Side-chain recognition between a helical minibinder and a Streptomyces AIM24 family protein

A phenylalanine on a β-strand, with histidine, leucine and alanine nearby, marks the binding site on this Streptomyces AIM24 family protein. The binder is an 82-residue helical miniprotein. All structures and binding outcomes described here come from computation, not measurement.

Target sequence, possibly a single domain: MLTTKDEHGGRLLHAFNVTSGYAESCTVAEKGKALFGGERLHLAGASAAMLPLGLAAGGLHIAYATAEITGIADGRVTFRSLGDEAVVAVDGRARCEGAKSSYEGGRTILRVRRGEFTVRKG

Starting binder: SDSTAELIAAYREARRAIETLFRSLEILLRRRDFPLYKRIDDRIADYLAALERGDSDREDIEASRRFIREARADAREVAALQ

A model of the two together, with the target as the first chain:
């Protein structure tokens, strides 16, 4: 795995599963501290994924997501899930149609059981 | 200044190219074409190392676009073996 930074200090975690036909599921930690809120990352065989950590996009501040960004527009970000459920944490208020939502410590936590979905500001 | 969107788009395309190269490497391993296997494996490793060294969004975008072109040429070369 490797992490890249953008010019605003937002990060993307790049994960790779080189094994053909073999899916992996794991949690990720950095310096002993769980990333992605301790959620499991699911990666199919012969696949790669790119996941946001503290990333500003589309007017949202994405604290973390276990899904990949596929589109950015004003006020919204579109994602594609890696597994059966995706978790997206957004600083402030955010909405996603069909998601289970909670608000904790100034952060919206969205749990989504769709293959593709859009997270909107507000 | 929406370089983040351009960066993510470049990374998504590079990721798709890497996934294609994973399949190419499987083919080469079965065919025991180790010199070509190593060249492609090194290309992936060199790209990832360039991303770790990158100092700007523009530099990372350019590295990704160069990698994508090279990876697609590699994949075509491997496909031609079949």
């Amino acid at each position: 795995m490797l992490t890249t930074k953008d010019e605003h200090g937002g990060r993307l975690l790049h994960a790779f599963n080189v094994t053909s036909g073999y899916a992996e599921s794991c949690t990720v930690a950095e310096k002993g501290k769980a990333l992605f809120g301790g959620e499991r990352l699911h990666l199919a065989g012969a696949s790669a994924a790119m996941l946001p950590l503290g990333l500003a996009a589309g007017g949202l501040h994405i604290a973390y997501a276990t899904a990949e960004i596929t589109g950015i527009a004003d006020g919204r970000v579109t994602f594609r899930s890696l597994g059966d459920e995706a978790v997206v944490a957004v600083d402030g208020r955010a909405r996603c149609e069909g998601a289970k939502s909670s608000y904790e410590g100034g952060r919206t936590i969205l749990r989504v059981r769709r293959g593709e979905f859009t997270v909107r500001k507000g | 200044s929406d370089s983040t969107a351009e960066l993510i788009a470049a990374y998504r395309e590079a990721r798709r190219a890497i996934e294609t190269l994973f399949r190419s490497l499987e083919i080469l391993l079965r065919r025991r074409d180790f010199p070509l296997y190593k060249r492609i494996d090194d290309r992936i490793a060199d790209y990832l190392a360039a991303l770790e060294r990158g100092d700007s969004d523009r530099e990372d975008i350019e590295a990704s676009r160069r990698f994508i072109r090279e990876a697609r040429a590699d994949a075509r070369e491997v496909a031609a073996l079949q």

Binder helix 1 runs across the target's strands, setting I18 and F22 against that phenylalanine, target F16. Helix 2 reaches target L2, T4 and F16, and helix 3 meets target D6 and E7. Each candidate carries mutations in the binder and is compared with the reference, the best design so far.

1. E19K with L48I comes out far behind in the prediction. In the reference, binder E19 rests on target S47 and hydrogen-bonds to the A48 backbone, while binder L48 touches target L2 and F16. The candidate cannot be placed reliably, so the effects of charge reversal and β-branching remain unresolved.

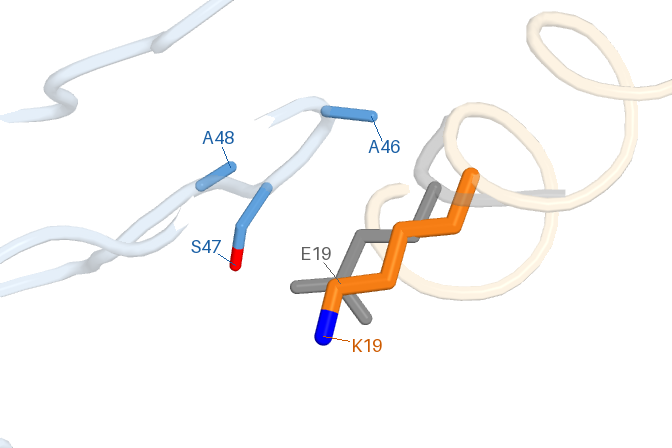
E19K beside target A46, S47 and A48, with the old side chain gray, the new one orange and target residues blue. Only one of the repeated predictions is pictured each time, with dashes for its possible hydrogen bonds; the text follows the consensus of the predictions, so the two can differ.

2. R15M yields a large predicted gain. The arginine lay along target A48 and A49 and formed a salt bridge with E68, but sat near the like-charged R80. Methionine lies against target F16 and A48, while binder R16 takes over the salt bridge and hydrogen-bonds to the target A48 backbone. The likely benefit is a nonpolar side chain on a nonpolar patch, with the ion pair preserved. This candidate becomes the reference.

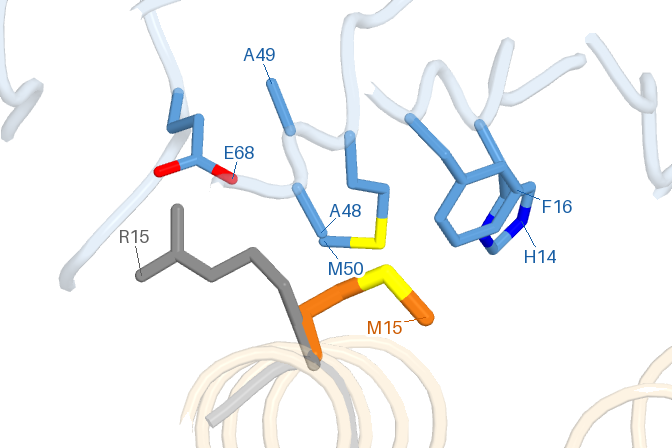
R15M among target H14, F16, A48, A49, M50 and E68.

3. R12V with R58N is predicted to be neutral. Valine gives up the arginine's contact with target T70 and only grazes M50 and I69, while binder position 58 skims target E7 before and after. Neither arginine appears essential, and the reference stands.

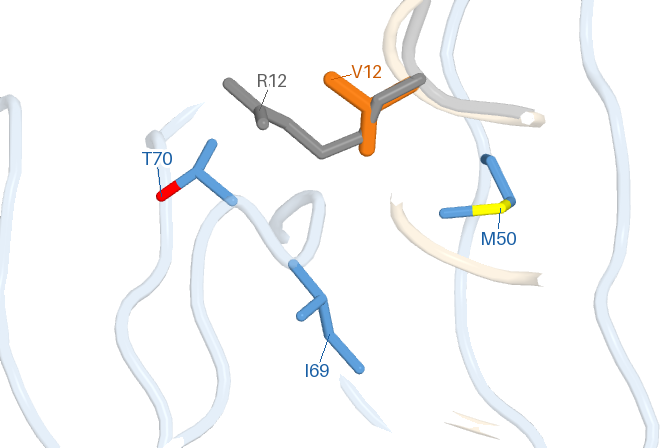
R12V near target M50, I69 and T70.

4. E19Y with L48A ranks far lower in the prediction. Tyrosine puts a bulky ring where glutamate met target S47 and A48, and alanine is probably too short to reach target L2 and F16. No dependable complex emerges, and either mutation could be responsible.

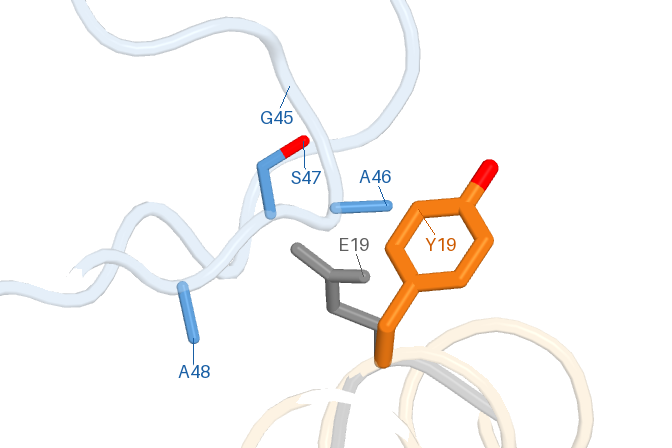
E19Y, overlaid on the reference pose, near target G45, A46, S47 and A48.

5. L25Y with E52R outperforms the reference in silico. Tyrosine reaches target V18, where leucine had no lasting contact, and arginine leans on target L2 as glutamate did. Binder F22 adds contact with target N17, although binder E26 loses its hydrogen bond to target S20. Wider coverage of the site's edge may help, but the mutations are not tested separately. Both enter the reference.

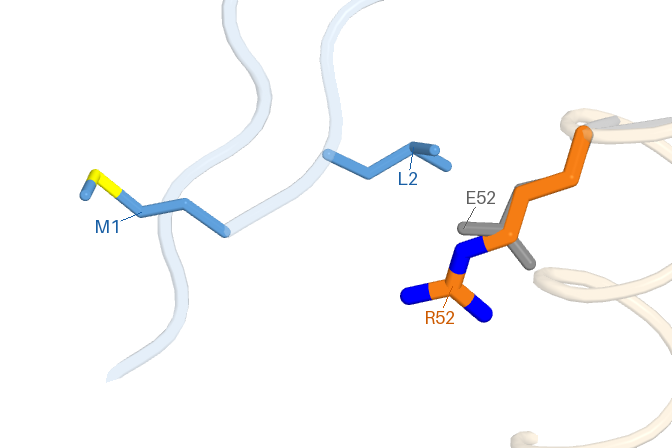
E52R next to target M1 and L2.

6. T4N leaves the predicted ranking essentially unchanged. The binder's threonine only brushes target D6, H8, L55 and A56, whereas asparagine hydrogen-bonds to D6. An exposed bond of this kind competes with water, which may explain the lack of benefit. The mutation is not kept.

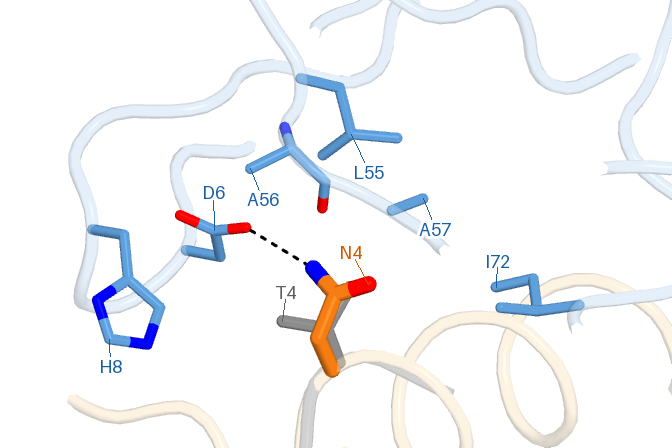
Binder T4N near target D6, H8, L55, A56 and I72.

7. S3D with D60V underperforms by a wide margin in silico. Aspartate loses the serine's light touch on target E7, binder position 60 stays clear of the target, and binder Y25 leaves target V18. Repulsion from E7 or a less stable helix 3 is conceivable, but the contacts do not explain so large a drop.

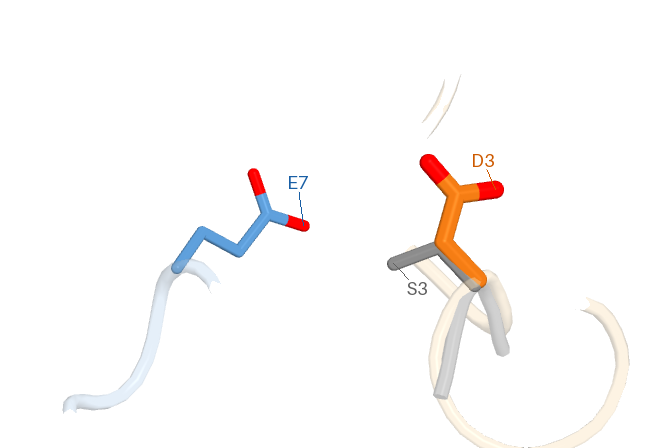
S3D close to target E7.

8. R52P is predicted to be strongly deleterious. Arginine lay against target L2, and with proline the binder has no trustworthy placement. Proline lacks the amide hydrogen needed for helical hydrogen bonding, so it probably distorts helix 2.

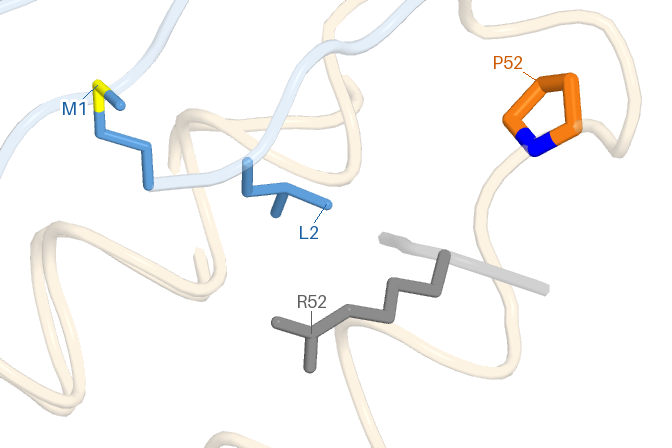
R52P, overlaid on the reference pose, beside target M1 and L2.

9. L51D brings a large predicted loss. Leucine covers target L2 and T4, whereas aspartate holds no persistent contact. The binder moves, parting its Y11 from target T4 and H14 and its F22 from target N17. A short, charged side chain seems a poor substitute for this nonpolar support.

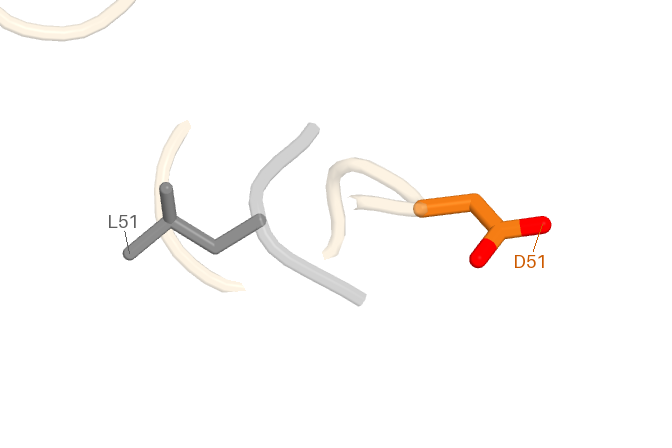
L51D, with the reference binder overlaid on the new pose and no target residue near enough to draw.

10. I8M falls far behind in the prediction. Isoleucine sits against target M50 and I69, and the methionine candidate yields no credible binding arrangement. Both residues are hydrophobic, which suggests that the compact, branched shape matters here.

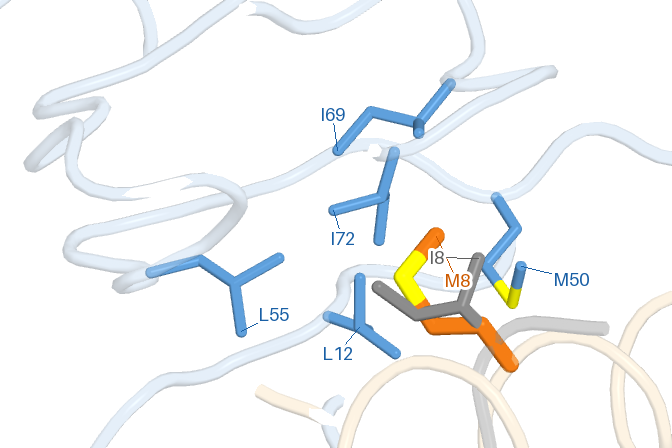
I8M among target L12, M50, L55, I69 and I72.

11. With L51N, the predicted ranking drops steeply. Asparagine fails to keep the leucine's contacts with target L2 and T4, while binder Y11 leaves target T4 and binder Y25 leaves target V18. Since this amide is uncharged, aspartate's charge is unlikely to be the whole problem at this position. Lost nonpolar packing fits both results.

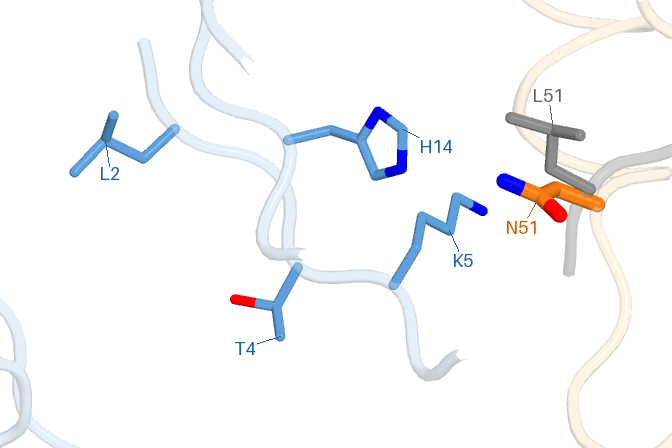
L51N near target L2, T4, K5 and H14.

12. L51Y also ranks far lower in silico. The ring meets target H8 and H14 instead of L2 and T4, and the binder is displaced, again separating its Y11 from target T4 and H14. Taken together, the substitutions suggest that position 51 needs leucine's size and shape as well as its nonpolar character.

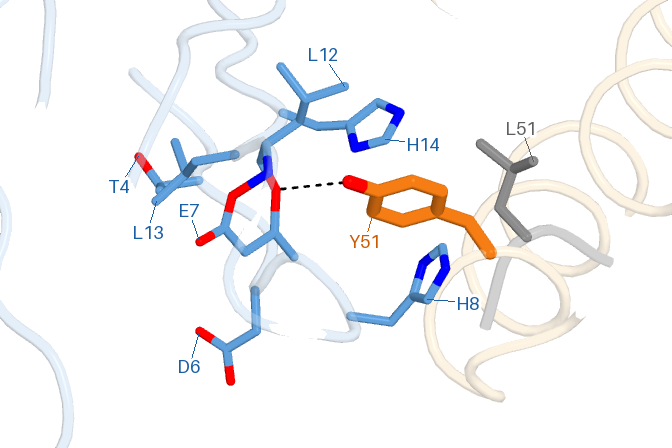
L51Y with target T4, D6, H8, L12 and H14.

13. Y11L comes out ahead in the prediction. Tyrosine spanned target T4, L12, H14 and M50, and leucine retains only H14 and M50. However, binder M15 now reaches target H14, and binder I18 reaches target A48. The smaller residue may let helix 1 settle more snugly on the strands. The mutation joins the reference.

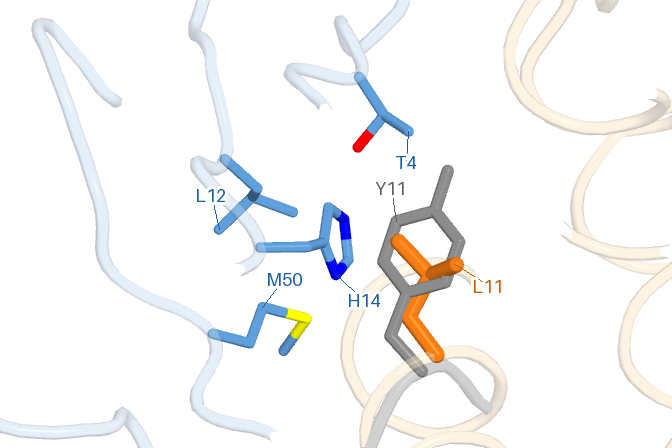
Y11L against target T4, L12, H14 and M50.

14. L48M gives a predicted loss. Methionine keeps the leucine's partners, target L2 and F16. Elsewhere, binder I8 gains target M50, while binder I18 loses target A48. The more flexible chain may brace its neighbours less well, though the contacts alone are inconclusive.

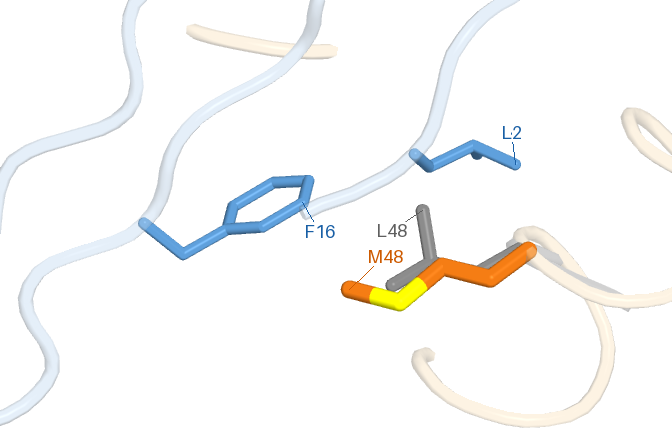
L48M beside target L2 and F16.

15. E26L underperforms in silico. Glutamate makes only glancing contact with target S20, leucine finds no stable partner, and binder I18 again comes away from target A48. A polar residue probably suits this exposed edge better.

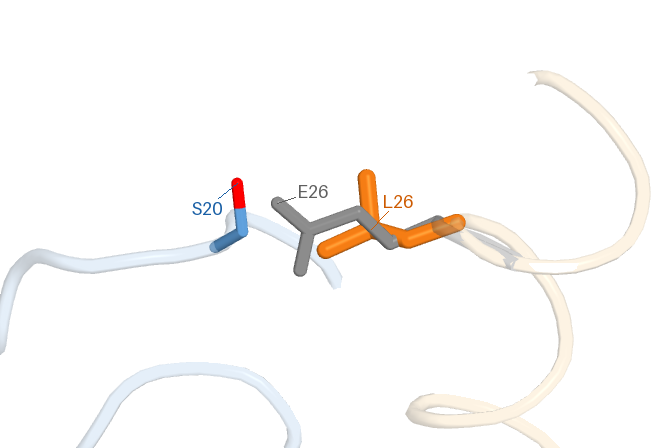
E26L near target S20.

16. I18M is predicted to be deleterious. Isoleucine bridges target F16 and A48, but methionine holds only F16, and binder M15 loses target H14. As at binder position 8, an unbranched chain appears to fit less well than isoleucine.

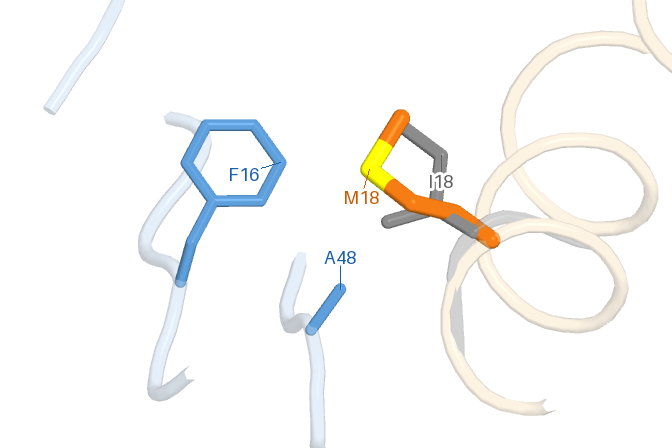
I18M by target F16 and A48.

17. E19M with D57E ranks much lower in the prediction. Methionine cannot make the glutamate's side-chain hydrogen bond to the target A48 backbone. The second mutation lengthens a residue that nestles against target D6 and E7 and hydrogen-bonds to the E7 backbone. The complex is too uncertain to interpret, and neither mutation is isolated.

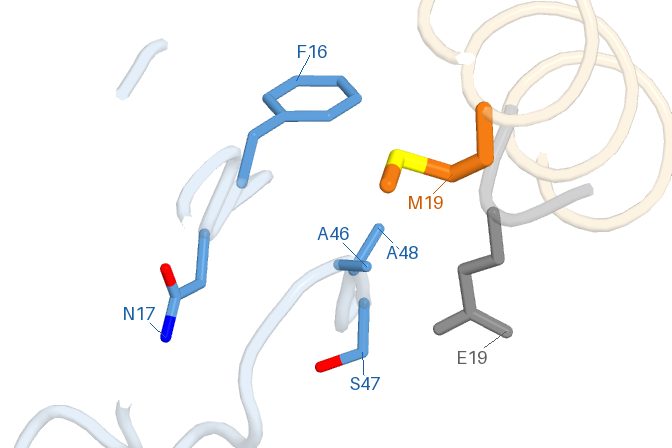
E19M near target F16, N17, A46, S47 and A48.

18. L11R with F22R comes out behind in the prediction. Binder R11 keeps target H14 and M50 and adds hydrogen bonds to target T4 and H14. Binder R22 merely skirts target F16 and V18, where phenylalanine covered these along with N17, A46 and S47. The start of helix 1 also loses its hydrogen bonds to target D6 and E7. The new polar contacts apparently fail to repay these losses, although the share of each mutation is unknown.

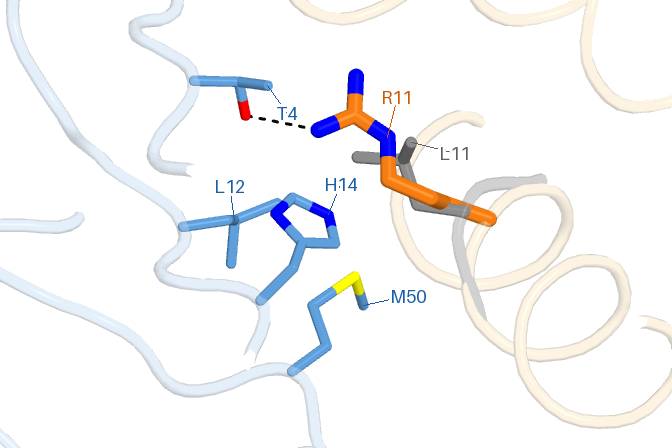
L11R among target T4, L12, H14 and M50.

The best design is candidate 13, which carries Y11L, R15M, L25Y and E52R. It ranks far above the starting binder in silico, and its interface is modelled with confidence.

Final binder: SDSTAELIAALREAMRAIETLFRSYEILLRRRDFPLYKRIDDRIADYLAALRRGDSDREDIEASRRFIREARADAREVAALQ

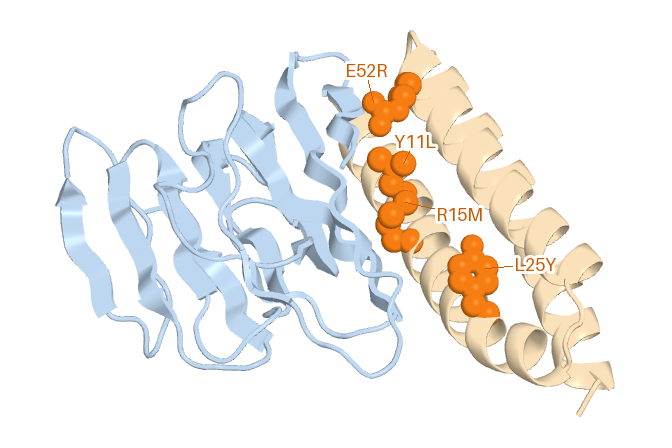
The final complex, with the target pale blue, the binder pale orange and the side chains that differ from the start as orange spheres.

For this target, the predictions favor a closely fitted hydrophobic face centred on target F16. On binder helix 1, that means isoleucine at 8 against target I69, leucine at 11 against H14 and M50, methionine at 15 against H14, F16 and A48, and isoleucine at 18 against F16 and A48. Binder helix 2 supplies leucines at 48 and 51, which cover target L2, F16 and T4. Aromatic binder residues at 22 and 25 extend the face to target V18, although they are tested only in paired mutations.

Around this core, the favored design keeps polar side chains: binder R16 pairs with target E68, binder E19 bonds to the target A48 backbone, binder R52 to the target M1 backbone, and binder D57 to the target E7 backbone. Every candidate lacking E19 fares poorly, but each has a second mutation. Binder positions 4, 12 and 58 appear more tolerant. The predictions argue against polar or aromatic residues at binder position 51, proline at 52, leucine at 26, and methionine in place of the branched residues at 8, 18 and 48.